The site on TsaE, a bacterial tRNA threonylcarbamoyladenosine biosynthesis protein, poses a mixed chemical problem. Leucine-rich surface lies between exposed strand backbone and an acidic helical stretch, so a binder must cover nonpolar groups without stranding polar ones. All structures and effects here are computed predictions, untested by experiment.

Target sequence: MKTDGADLVFTTGSEEETFELAKNLGQSLGGDEVILLIGELGAGKTLMVGGLAAGLGVSDQTYVCSPSFTLLNIYQGRVLLYHLDLYRLGEAQEIADLGLEDLLGSGVVAIEWAEKLPFEIKGVKVIKIFIEVIGDKERRIKISGLEPGVGFFSSQNNNRKRRARNEGRKESD

Starting minibinder: PSPAGRREQRRAIQAALKAIFQGRIEEVERFLAAAPPELRRFFEPVLQVMRRRRRRPTPASRRLFESIFRQAEEMAQ

The two are predicted to dock like this:
């Protein structure tokens, strides 16, 4: 239970770095994951979906944009990427009426504003991405739900050693 | 693709959607076998989920599936 040691925390200093982080994650996805993106307006959720799409091999990553009136955009990579944005949906019933559970397992499902979901997603691998604005182009990004042994998790684990302690003492630079 | 060909394809897609919601897996398989590769890529994962879950999609998801079909049809141009 407490081995939620699958949490990785990153600090990015530019949009390019944030995009590349998501691209690396996208390269590791098998096609049945749900990616829950959580963060304030303008934090970079759609930018990260663009990175995920690039990591899945979608050919035109610069055209990834948040769904407006359609609710759902679909991108074709080595598997399908379903891109949902719950921002415009009002209440839990409207979200529950989507029937989202019927898409689970048929591709990667990336959901912006996922904190609005009125239920927990079960039966599939769920990865949560929390994006915190900490500066003009700086972000603190926590990714949870990663499995040990997945290439992304293994290759990124070394960059996270400082998670242990050493925080806030940087005053001296 | 001609107007008649597009109308025929749309009818076939609508029939496949009906079959999906009725759980008629064999009918969906026949549609996919005759479908262009682009459409097959969009519907094959859905068929796999139907087989694995052994349940029909709920009526609530019809709008999502219609949106998927519309976008798949546009990409198959």

The 77-residue binder meets the target mainly through helices 2 and 3, and serves as the first running best. Every mutation is in the binder.

## Design 1: R53L/M75K

Arg53 in helix 2 hydrogen-bonds to the backbone of target Glu101 and Leu104, while Met75 in helix 3 grazes target Ile74. With R53L/M75K, predicted affinity decreases. No reliable pose emerges. Leucine cannot make arginine's hydrogen bonds, but either mutation could be responsible.

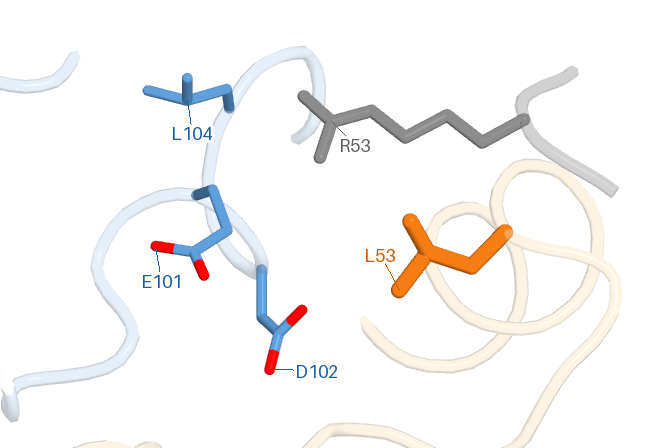
R53L near Glu101, Asp102 and Leu104, with the old side chain gray, the new one orange and target residues blue. These views use one predicted model apiece and draw its polar contacts as dashes; the text goes by what most predictions agree on, which may be fewer bonds.

## Design 2: P45Q/A60Q

Pro45 in helix 2 rests against target Ser106, and Ala60 in helix 3 against target Asp97. P45Q/A60Q scores above the start and becomes the running best. Both glutamines keep these contacts, and Gln45 also reaches target Gly105. Replacing proline may steady the helix, although neither mutation is tested alone.

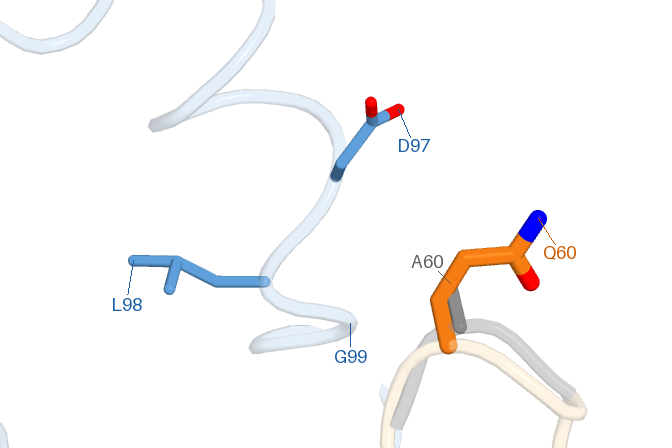
A60Q beside target Asp97, Leu98 and Gly99.

## Design 3: L39N/R53L/Q60S

In the running best, Leu39 and Arg53 of helix 2 make no steady target contact, and Gln60 lies against target Asp97. L39N/R53L/Q60S is expected to enhance affinity, and all three are kept. The pose shifts: Leu53 lightly touches target Tyr82, Asp102 and Ser106, Ser60 skims the acidic stretch, and Asn39 stays clear. Binder Arg63 gains a salt bridge to target Glu94. R53L can thus belong to a favorable combination, though its own contribution is unresolved.

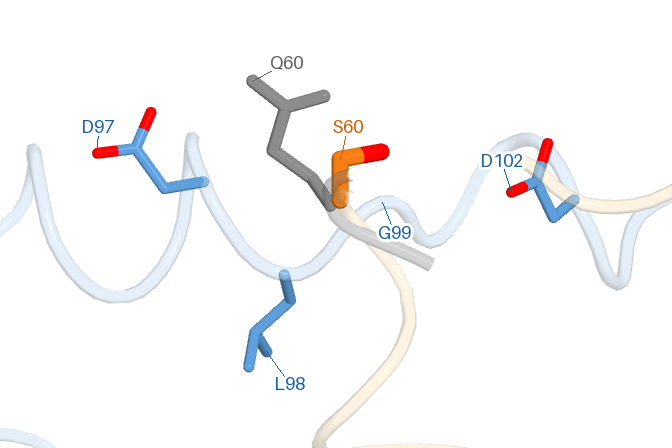
Q60S beside target Asp97, Leu98, Gly99 and Asp102.

## Design 4: Q48S/L53E

Gln48 in helix 2 brushes target Gln76 and Leu80, and Leu53 brushes target Tyr82, Asp102 and Ser106. Predicted affinity decreases sharply with Q48S/L53E, which yields no dependable pose. Repulsion between Glu53 and target Asp102 is plausible, but the serine may also contribute.

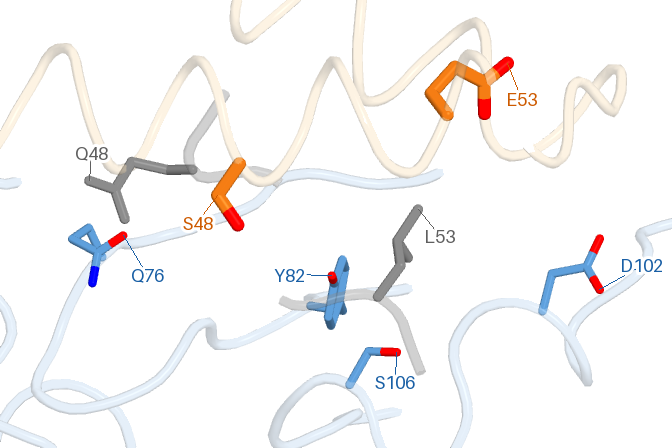
Q48S/L53E overlaid on the earlier pose, near target Gln76, Tyr82, Asp102 and Ser106.

## Design 5: Q71N

Gln71 in helix 3 packs against target Asn73 and Ile74 and hydrogen-bonds to the latter's backbone. Q71N scores far below the running best, and its placement is uncertain. Asparagine offers the same amide on a shorter arm, which probably cannot reach the strand.

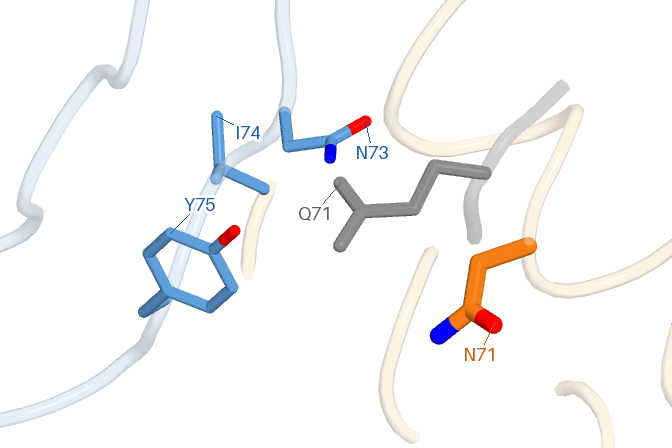
Q71N overlaid on the earlier pose, beside target Asn73, Ile74 and Tyr75.

## Design 6: R52Y/F65G

Arg52 in helix 2 leans on target Leu80, and Phe65 in helix 3 on target Leu103. R52Y/F65G is expected to reduce affinity greatly. No convincing complex forms. Glycine removes nonpolar bulk and may loosen the helix, while tyrosine may fit poorly where flexible arginine lay.

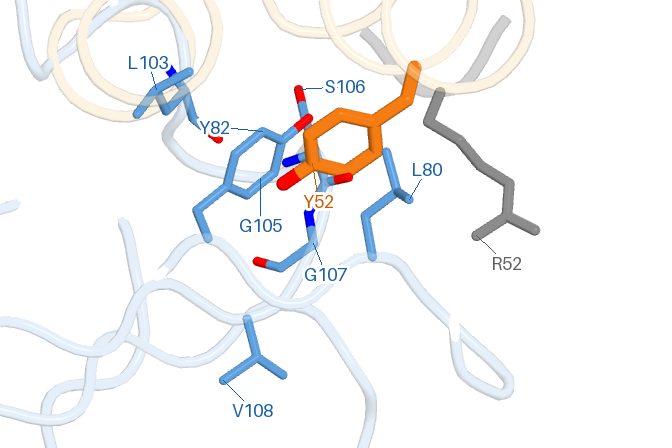
R52Y overlaid on the earlier pose, near target Leu80, Tyr82, Leu103 and Ser106.

## Design 7: A33R/Q71N

Ala33 in helix 1 has no steady target contact, whereas Gln71 bonds to the backbone of target Ile74. A33R/Q71N falls far below the running best, with no trustworthy pose. Q71N alone does likewise, so the added arginine offers no evident rescue.

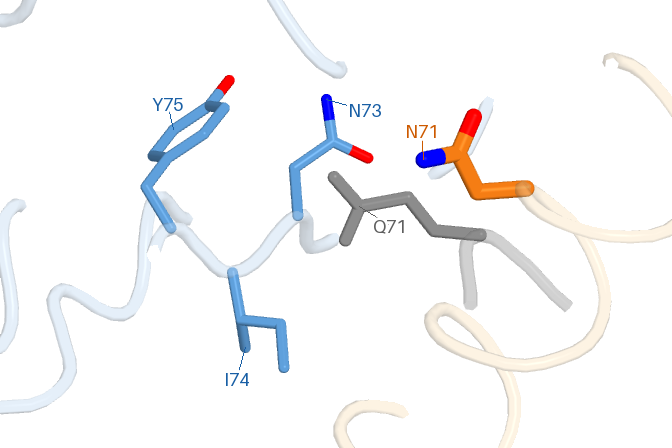
Q71N from the double mutant, overlaid on the earlier pose near target Asn73, Ile74 and Tyr75.

## Design 8: Q45K

Gln45 currently has no steady partner on the target. With Q45K, predicted affinity decreases steeply. The lysine only grazes target Leu80, Tyr82 and Ser106, and the shifted binder loses its Arg55 salt bridge to target Asp102. A charge beside this partly nonpolar patch may be costly, but the contacts leave the cause unclear.

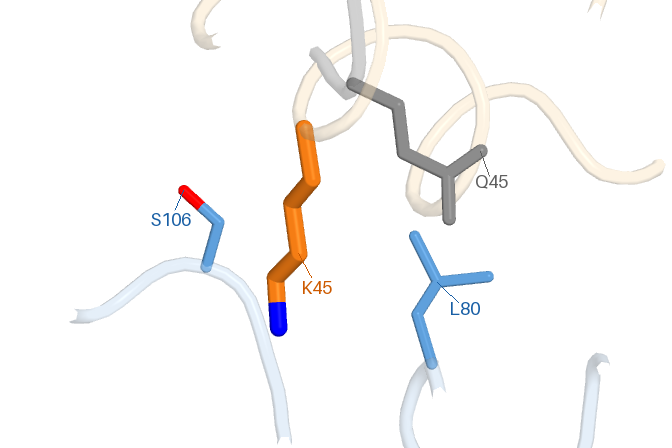
Q45K near target Leu80 and Ser106, with the old binder overlaid on the new pose.

## Design 9: L53F/L64R

Leu53 touches the target lightly, while Leu64 in helix 3 nestles among target Leu71, Leu72, Leu98, Leu100 and Leu103. L53F/L64R scores far below the running best and finds no reliable pose. Burying arginine among leucines is the likeliest penalty, although the phenylalanine is not tested separately.

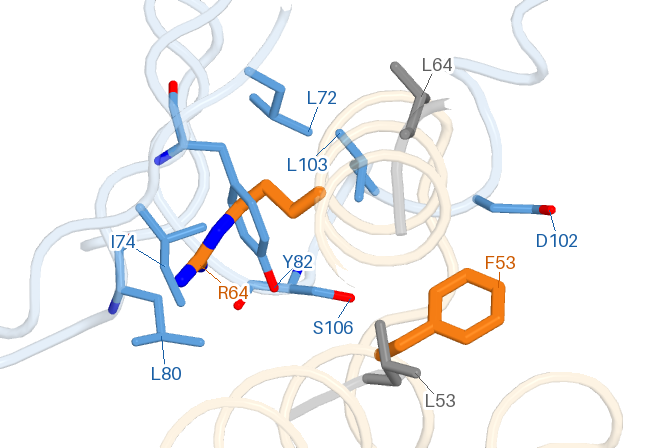
L53F/L64R overlaid on the earlier pose, near target Leu72, Tyr82, Asp102 and Leu103.

## Design 10: Q48R/L53R

Gln48 skims target Gln76 and Leu80, and Leu53 sits near target Tyr82 and Asp102. Q48R/L53R is expected to reduce affinity severely, and the pose becomes uncertain. Arg53 is accommodated in the starting design, so the cause may be Arg48 or the changed surroundings.

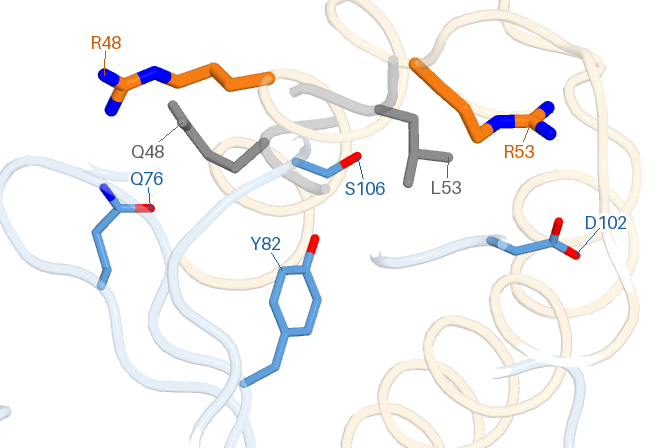
Q48R/L53R overlaid on the earlier pose, near target Gln76, Tyr82, Asp102 and Ser106.

## Design 11: R63G/L64Y/S67A

Along helix 3, Arg63 pairs with target Glu94, Leu64 fills the leucine cluster, and Ser67 hydrogen-bonds to the backbone of target Thr70 and Leu72. Predicted affinity decreases greatly with R63G/L64Y/S67A, leaving no credible pose. A helix-weakening glycine, a buried tyrosine hydroxyl and the missing serine hydroxyl could each matter.

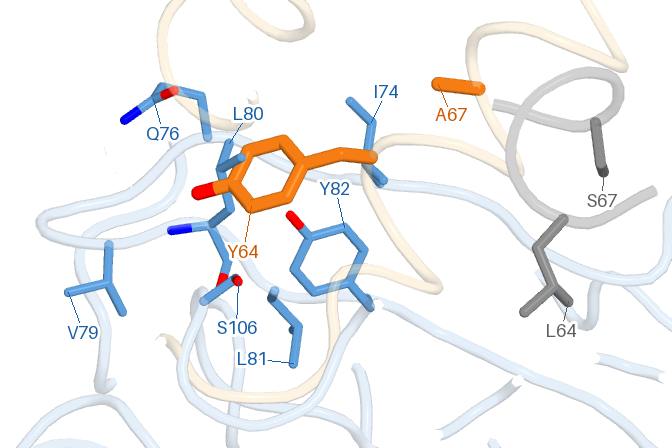
L64Y and S67A overlaid on the earlier pose, with target Ile74, Gln76, Leu80 and Tyr82.

## Design 12: R63L

Arg63 forms a salt bridge with target Glu94. With R63L, predicted affinity increases, giving a new running best. Leu63 lightly touches target Leu71 and Leu89, perhaps extending the nonpolar interface more usefully than the ion pair did. The pose shifts, bringing binder Phe42 and Gln45 onto target Leu80 and binder Arg41 to the backbone of target Arg78. The Arg55 salt bridge disappears here too, so its loss alone is unlikely to explain design 8.

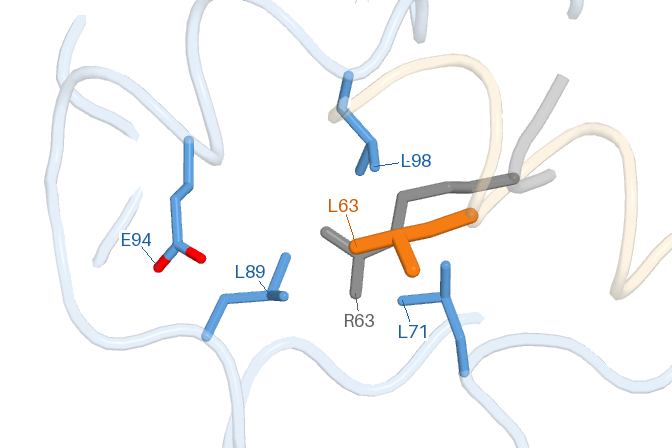
R63L among target Leu71, Leu89, Glu94 and Leu98.

## Design 13: F42Y/Q45L

In helix 2, Phe42 and Gln45 both cover target Leu80, and Phe42 also meets target Gln76. F42Y/Q45L scores far below the running best, without a dependable pose. The added hydroxyl or the branched leucine may disturb this packing.

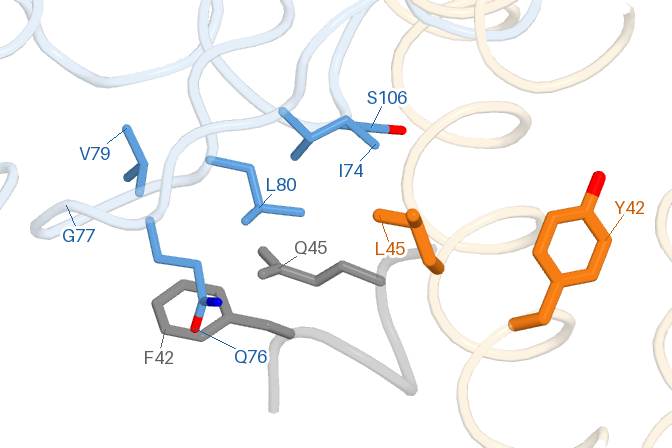
F42Y/Q45L overlaid on the earlier pose, near target Ile74, Gln76 and Leu80.

## Design 14: S60D/I68E

Ser60 hydrogen-bonds to the backbone of target Glu94 and lies against target Asp97, while Ile68 in helix 3 packs against target Leu72. S60D/I68E is expected to reduce affinity sharply. The binder adopts a different pose, with Asp60 out of steady contact and Glu68 grazing target Ile74, Tyr75 and Gln76. Both carboxylates seem ill suited to the original positions, one facing acids and the other a leucine.

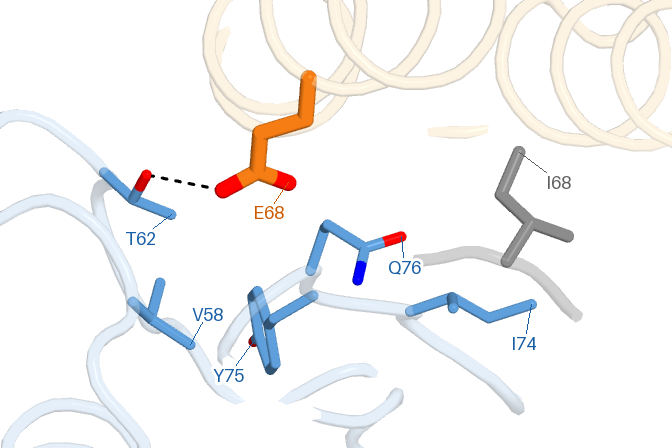
I68E near target Ile74, Tyr75 and Gln76, with the old binder overlaid on the new pose.

## Design 15: L64I

Leu64 now contacts target Leu71, Leu72, Leu98 and Leu103. L64I brings a large decrease in predicted affinity, and no reliable pose remains. Isoleucine is equally large but branches nearer the backbone, suggesting that shape matters here as well as hydrophobicity.

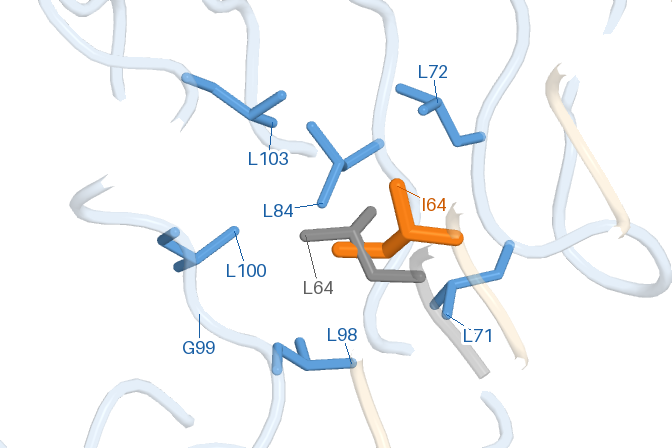
L64I amid target Leu71, Leu72, Leu98 and Leu103.

## Design 16: E8A/A19V

Neither Glu8 nor Ala19, both in helix 1, touches the target steadily. E8A/A19V scores above the running best and replaces it. The new residues also stay clear, but binder Arg52 gains hydrogen bonds to the backbone of target Glu101 and Leu104. Any benefit is presumably indirect, perhaps through the binder's fold.

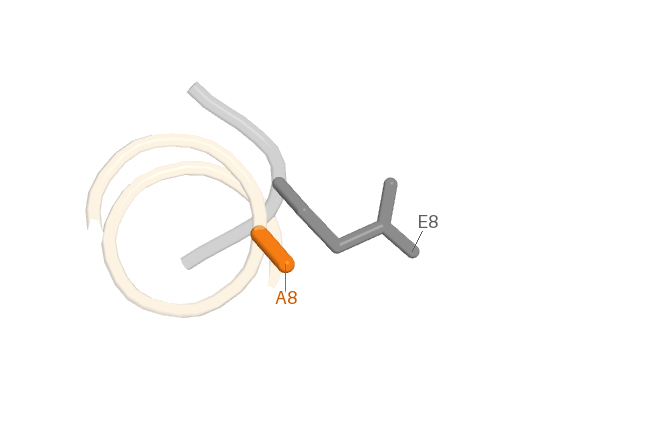
E8A, with no target residue close enough to be drawn.

## Design 17: L64F

Leu64 again occupies the pocket lined by target Leu71, Leu72, Leu98 and Leu103. L64F is expected to reduce affinity, though less severely than L64I. The ring keeps these contacts and reaches target Leu84, Gly99 and Leu100, while binder Arg52 loses its bond to target Glu101. Despite touching more, phenylalanine probably matches the pocket's shape less well.

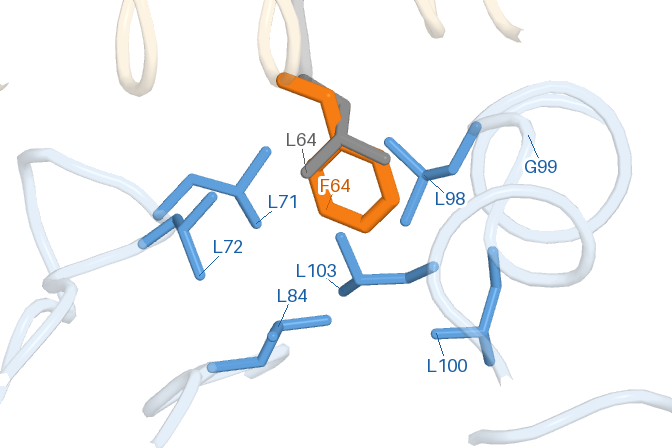
L64F among target Leu71, Leu72, Leu84, Leu98, Leu100 and Leu103.

## The resulting binder

Design 16 is the best overall. It carries E8A/A19V/L39N/P45Q/R53L/A60S/R63L and scores far above the start, with a confidently predicted interface.

Final sequence: PSPAGRRAQRRAIQAALKVIFQGRIEEVERFLAAAPPENRRFFEQVLQVMRRLRRRPTPSSRLLFESIFRQAEEMAQ

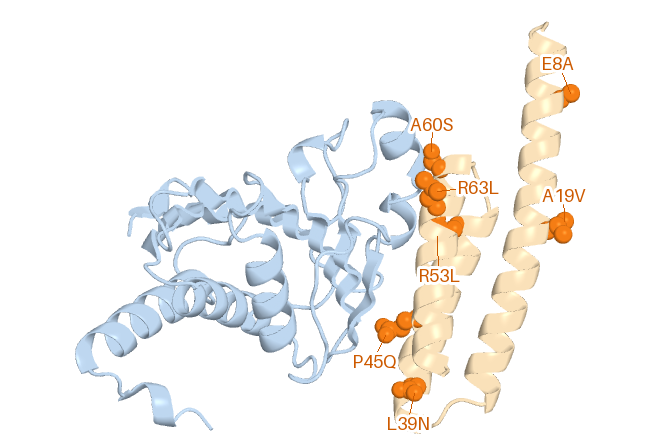
The final complex, with the target pale blue, the binder pale orange and side chains that differ from the start as orange spheres.

## What the predictions favor

The predictions favor leucine at binder position 64, seated in the target's leucine cluster, with nonpolar Leu63 and Ile68 nearby. Binder Gln71 supplies an amide long enough to reach the backbone of target Ile74, while the small hydroxyl side chains of Ser60 and Ser67 bond to backbone elsewhere. On helix 2, Phe42 and Gln45 cover target Leu80, and Leu53 rests against target Gly99 and Asp102. Binder Arg41, Arg52 and Arg56 add polar links, the last two around target Asp102.

Single mutations argue against isoleucine or phenylalanine at 64, asparagine at 71 and lysine at 45. Combined mutations suggest, less firmly, avoiding acids at 53, 60 and 68, charge at 64, and glycine within helix 3.